Side-chain swaps in a nanobody against a cupin domain

A methionine at the start of a histidine-rich stretch of loop marked this site on the target, a cupin type-2 domain-containing protein. In the starting model, three consecutive residues of the nanobody's CDR3 gathered around it, while CDR2 lay along the histidines. All structures here were computed, and every gain or loss in binding was a prediction, never a measurement.

Target sequence: MFVLGKEVHSVLADEGVTRKMLGHGGSQMMVEVTFKEGAIGSMHSHHHEQVSYIIDGSFEFNLAGDIRTVAKGDSIYIPANTLHGVKALEENSVILDVFTPQREDFLD

Starting nanobody: EVQLLESGGGLVQPGGSLRLSCAASGFPFRSSSISWVRQAPGKGPEWVSGIFGDDGAIYYADSVQGRFTISRDNSKNTLYLQMNSLRAEDTAVYYCARPNLWLIGGKFELIDLGSRGQGTLVTVSS

Residues were numbered sequentially along each chain, with no antibody scheme, making the target's methionine M43. Every swap was in the nanobody. Each variant was built from and compared with the reference, the best design up to that point.

Variant 1. F52->R replaced a CDR2 residue that rested against target L83 and made a backbone hydrogen bond to target S45. The variant was predicted to bind far worse and was dropped. It could not be placed reliably on the target, so its contacts were unknown, but a long, charged side chain probably suited the surface around that leucine poorly.

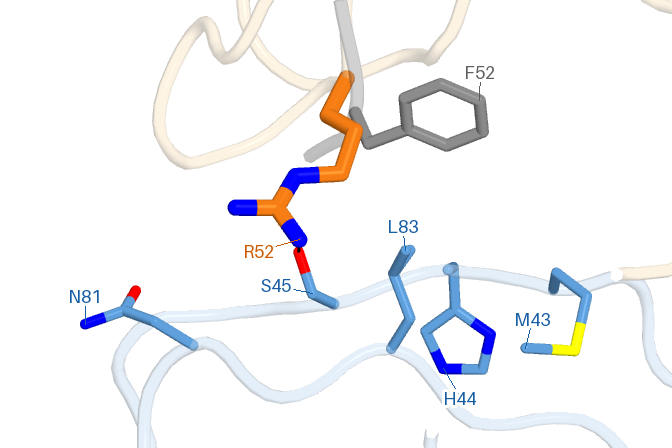
F52->R near target M43, S45 and L83, with the old side chain in gray, the new one in orange and target residues in blue. These views use one predicted model apiece and draw its polar contacts as dashes; the description keeps to bonds found in a majority of the models.

Variant 2. D54->E + L110->I altered CDR2 and CDR3. D54 lay against target H46 and H47, hydrogen-bonding to both the backbone and side chain of H47, while L110 had no lasting contact. The pair was predicted to impair binding and was not kept. E54 lost the histidine contacts and sat near the target's acidic E104 and D105, and I110 stayed out of contact. Binder D55 traded its bond to target S45 for contacts with H47. Lost bonds and charge repulsion were plausible causes, though the swaps were not separated.

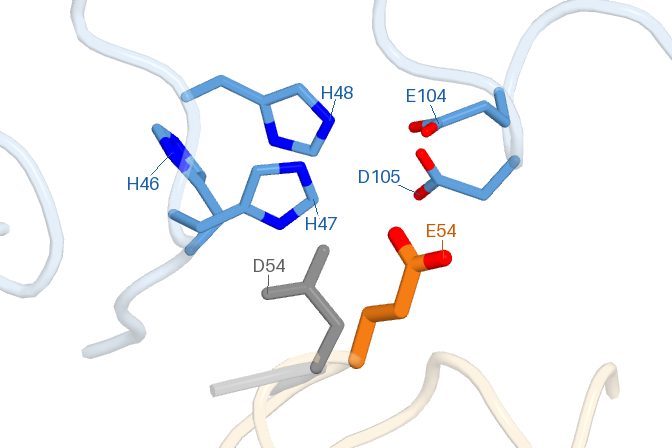
D54->E with target H46, H47, E104 and D105.

Variant 3. I111->E put an acid in CDR3 where isoleucine had leaned on target I40. Much weaker binding was predicted, and the reference stood. No dependable arrangement of the complex emerged. A carboxylate prefers water or polar partners, so it was presumably a poor substitute in a contact between two hydrocarbon side chains.

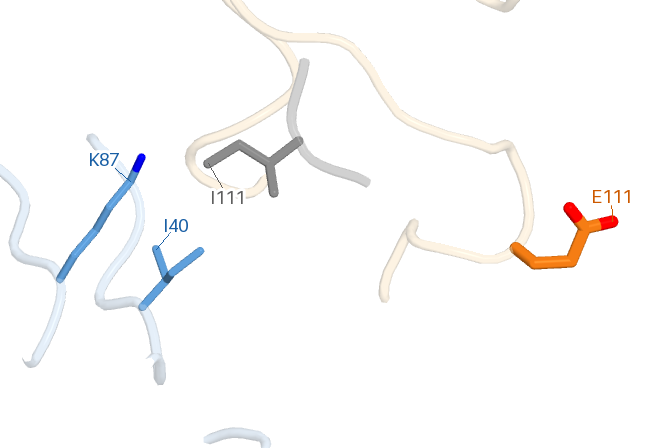
I111->E, laid onto the earlier design's pose, beside target I40 and K87.

Variant 4. F52->I put a smaller, branched side chain at the position that touched target L83 and bonded to S45. This variant was predicted to bind better and became the reference. I52 only grazed target M43, H44, S45 and L83. However, binder D54 gained a backbone-to-backbone hydrogen bond with target S45 and was no longer close to target E104. Binder N100 also reached target I40, while binder D55 lost its S45 bond. Less bulk may have let CDR2 settle more favorably while keeping the position nonpolar.

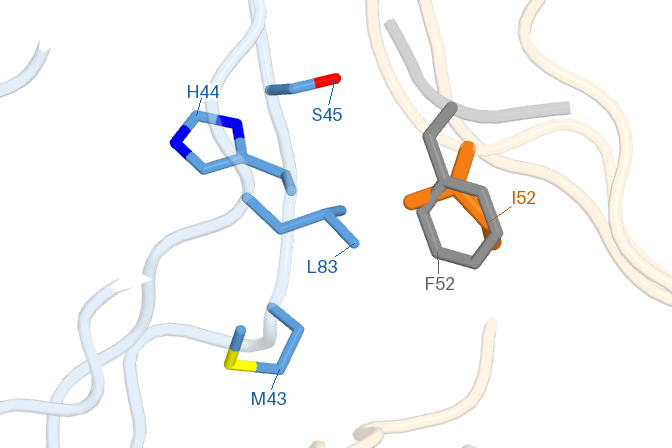
F52->I among target M43, H44, S45 and L83.

Variant 5. D54->Q + I111->F changed the aspartate that engaged target S45, H46 and H47 and the isoleucine on target I40. The combination was predicted to bind worse and was set aside. Q54 bonded to target D105 but lost both bonds to H47. F111 kept target I40 and added K87, which binder W102 ceased to touch. Either loss could have mattered.

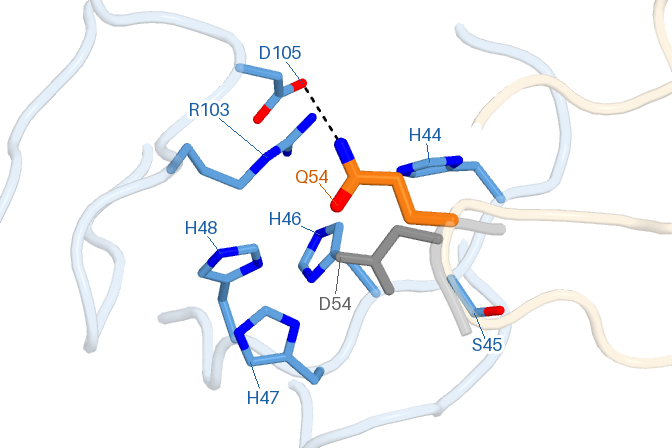
D54->Q with target S45, H46, H47 and D105.

Variant 6. W102->T exchanged the CDR3 tryptophan that spread across target M43, E60, N62, G85, V86 and K87. The swap was predicted to impair binding severely and was discarded. T102 made only a hydrogen bond to target N62, which apparently could not replace the broad packing of an indole ring over the strands.

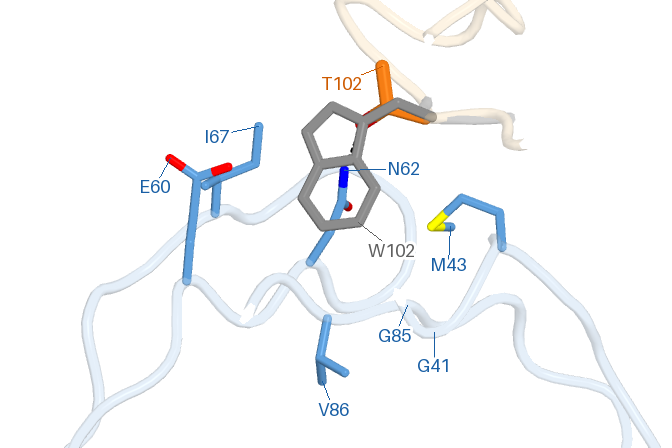
W102->T with target M43, E60, N62, G85 and V86.

Variant 7. W102->F offered that same target patch a smaller aromatic ring. It too was predicted to bind far more weakly, so tryptophan stayed. F102 still covered target M43, N62, G85 and V86 but missed E60 and K87, suggesting that ring size mattered as well as aromatic character.

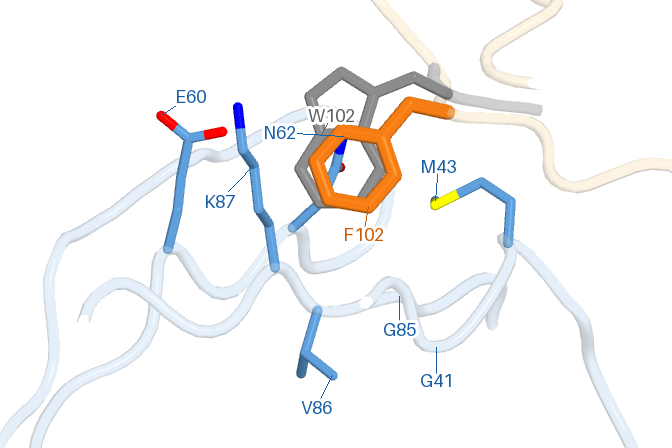
W102->F with target M43, E60, N62 and K87.

Variant 8. S31->G + S33->Y replaced two CDR1 serines that only brushed target D105 and H44, respectively. The pair was predicted to improve binding, and both swaps joined I52 in the new reference. G31 made no persistent contact, whereas Y33 lay against target H44 and hydrogen-bonded to the S45 backbone. Binder I52 now packed against H44 too and gained a backbone bond with S45, while binder D54 packed against target H47. Tyrosine, with its broad ring and hydroxyl, seemed suited to this polar loop, but this variant alone could not divide the credit.

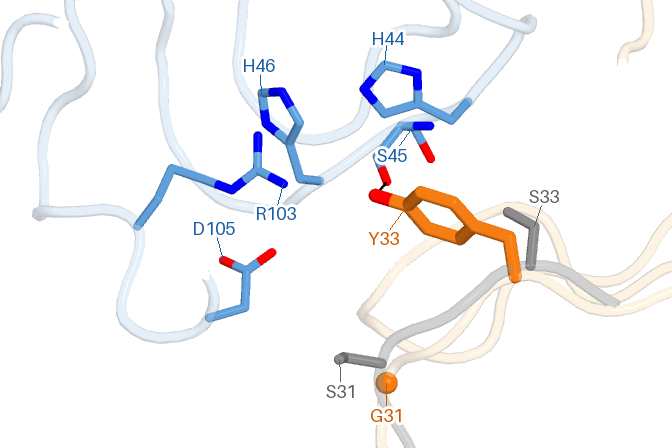
S31->G + S33->Y with target H44, S45, H46 and D105.

Variant 9. D54->E, now alone, lengthened the acid that contacted target S45, H46 and H47 by one methylene. Binding was predicted to be weaker, and aspartate was retained. E54 made the same contacts, so they did not explain the decline.

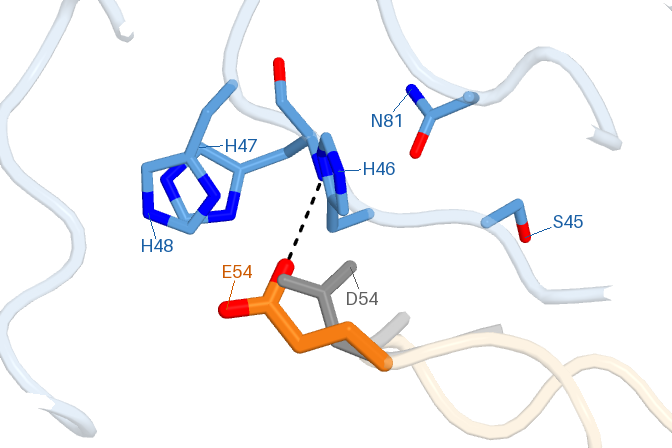
D54->E beside target S45, H46 and H47.

Variant 10. I52->F restored the original ring where isoleucine touched target H44 and shared a backbone bond with S45. The variant was predicted to bind worse and was not adopted. F52 kept those contacts and added target M43 and L83, but binder Y33 and D54 lost their bonds to S45, and Y33 replaced binder N100 against target S42. The bulkier ring seemed to gain its packing at its neighbors' expense.

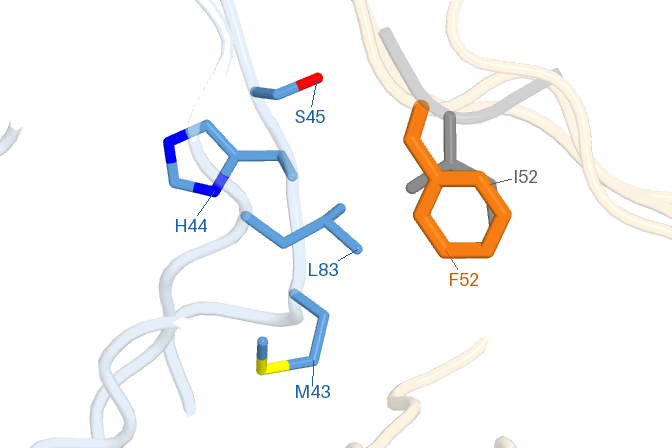
I52->F among target M43, H44, S45 and L83.

Variant 11. G53->A added a methyl group to a CDR2 residue in glancing contact with target S45. Predicted binding was about the same, leaving the reference in place. A53 remained marginal, and binder I52 exchanged target H44 for L83, perhaps an even trade.

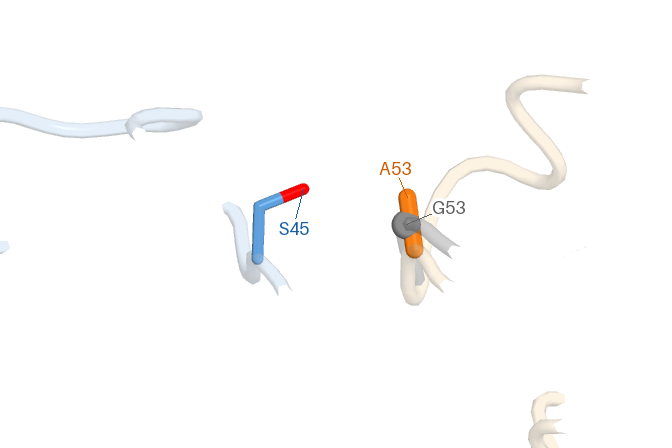
G53->A next to target S45.

Variant 12. L101->S changed a CDR3 residue whose backbone hydrogen-bonded to target S42 and M43. The variant was predicted to bind far worse and was rejected. Modelling gave it no trustworthy position on the target. Serine has the same backbone groups, so the old contacts offered no direct explanation. The leucine side chain may have helped hold the loop in shape.

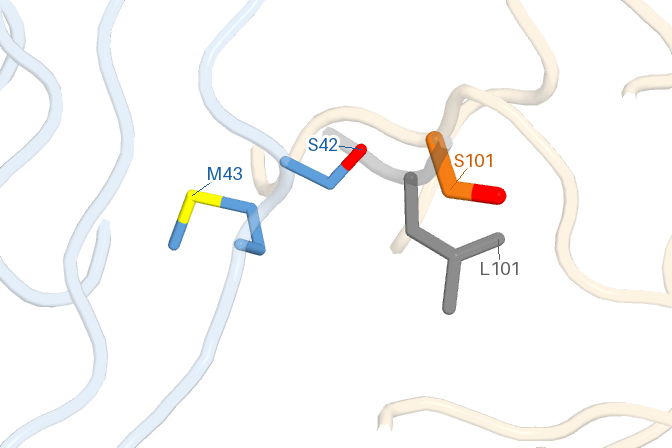
L101->S beside target S42 and M43.

Variant 13. D55->T removed a charge from a CDR2 position that scarcely reached target N81. The swap was predicted to leave binding essentially unchanged and was not carried forward. T55 only skimmed target H47 and N81, consistent with a peripheral role.

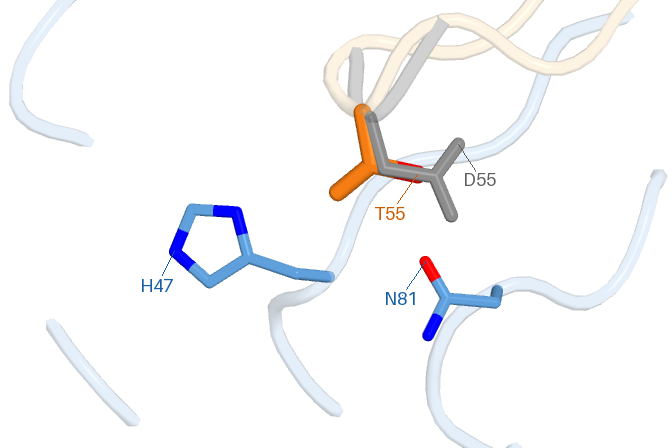
D55->T near target H47 and N81.

Variant 14. I104->V shortened a CDR3 side chain that lightly touched target I67. The variant was predicted to bind about as well as the reference, which was kept. V104 had no regular partner, so the original contact had probably contributed little.

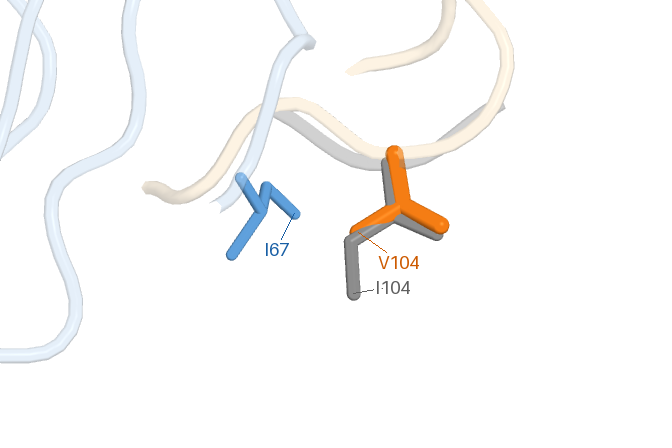
I104->V near target I67.

Variant 15. I52->Q introduced an amide where isoleucine met target H44 and the S45 backbone. A large loss of binding was predicted, and isoleucine stayed. Q52 still touched H44, but binder positions 33, 52 and 54 all lost their bonds to S45, and Y33 came off H44. Binder D55 gained a bond to S45, evidently too little to compensate. A flexible polar side chain probably failed to support the surrounding network.

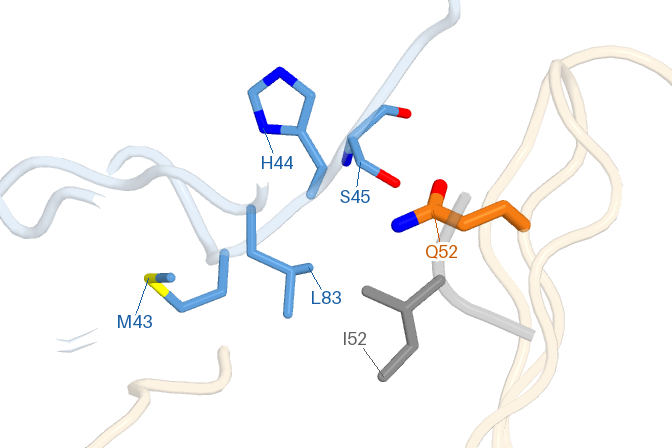
I52->Q among target M43, H44, S45 and L83.

Variant 16. Y33->S reverted the tyrosine that engaged target H44 and S45, leaving binder G31 in place. This was predicted to impair binding, so tyrosine was kept. S33 made no sustained contact, and binder I52 lost its hold on H44 and S45, although binder W102 gained target I67. This single swap isolated a contribution from Y33, which likely both gripped the target loop and steadied I52.

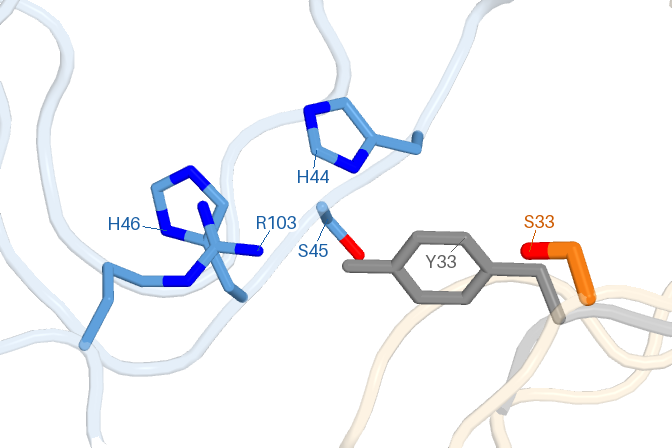
Y33->S with target H44, S45 and H46.

Variant 17. D55->N turned the acid at the fringe of target N81 into an amide. No appreciable change in binding was predicted, and the reference remained. N55 did hydrogen-bond to N81, but a bond at the rim may simply have replaced one with water.

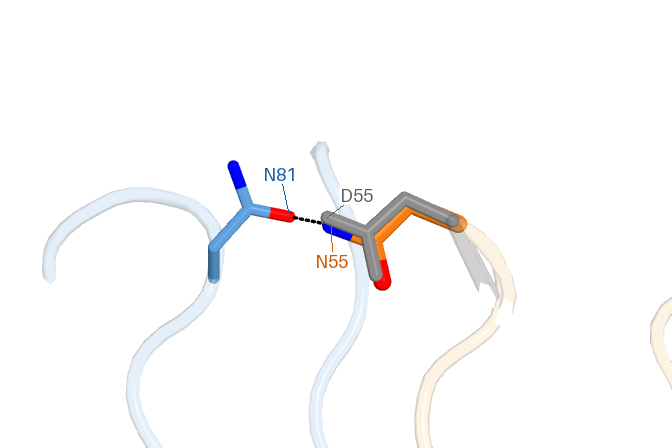
D55->N next to target N81.

Variant 18. W102->F was made again, now with binder G31 and Y33 present and the tryptophan still spanning target M43, E60, N62 and G85 through K87. The variant was predicted to bind far more weakly and was dropped. This time F102 kept K87 but lost M43 and E60, while binder F108 picked up M43. In both backgrounds, a single ring appeared too small for the whole patch.

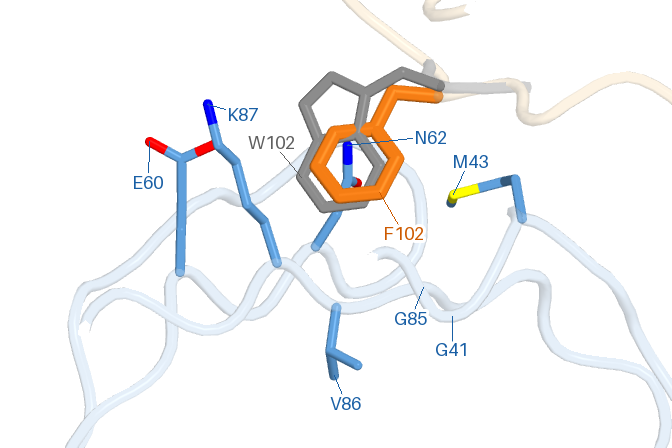
W102->F with target M43, E60, G85, V86 and K87.

Variant 19. Y33->K + I52->S replaced both residues that lay against target H44 and bonded to the S45 backbone. Together they were predicted to impair binding greatly, and neither was kept. K33 formed a salt bridge with target D14 and touched S42, while S52 hardly reached S45. Binder D54 lost its bonds to target S45 and H47 and sat near the like-charged target D105. The salt bridge apparently could not offset these losses, though neither swap could be blamed alone.

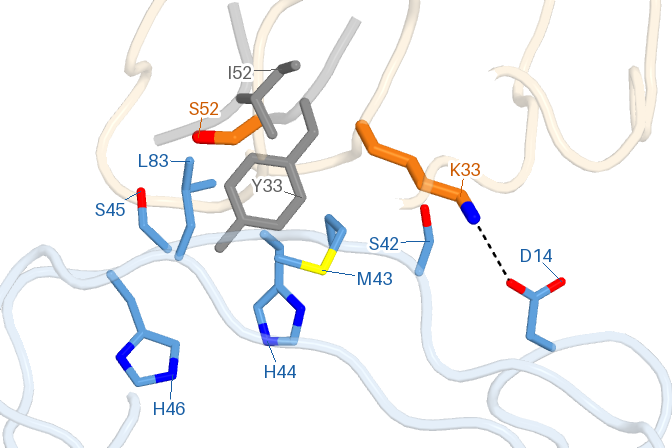
Y33->K + I52->S with target D14, S42, H44 and S45.

The best design overall was variant 8, carrying S31->G + S33->Y + F52->I. It was predicted to bind far better than the starting nanobody, and its interface was modelled with confidence.

Final nanobody: EVQLLESGGGLVQPGGSLRLSCAASGFPFRGSYISWVRQAPGKGPEWVSGIIGDDGAIYYADSVQGRFTISRDNSKNTLYLQMNSLRAEDTAVYYCARPNLWLIGGKFELIDLGSRGQGTLVTVSS

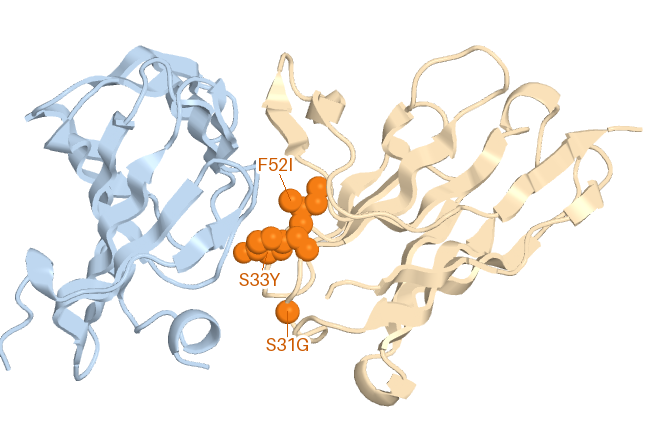
The final complex, with the target in pale blue, the nanobody in pale orange and side chains that differ from the start as orange spheres.

In CDR3, the predictions favored keeping large nonpolar side chains: the full indole of W102 over target M43 and the adjoining strands, L101 where the backbone bonded to target S42 and M43, and I111 against target I40. Along target H44 to H47, they favored a binder with tyrosine at 33, a compact hydrophobic isoleucine at 52 and a short aspartate at 54, all hydrogen-bonded to the backbone of target S45. Binder positions 53, 55 and 104 tolerated the modest swaps tried, and G31 was never shown to help on its own. The predictions argued against shrinking W102, putting serine at 101 or an acid at 111, lengthening D54, and making position 52 bulky, polar or charged. They also disfavored new contacts that came at the cost of the hydrogen bonds along the target's histidine-rich loop.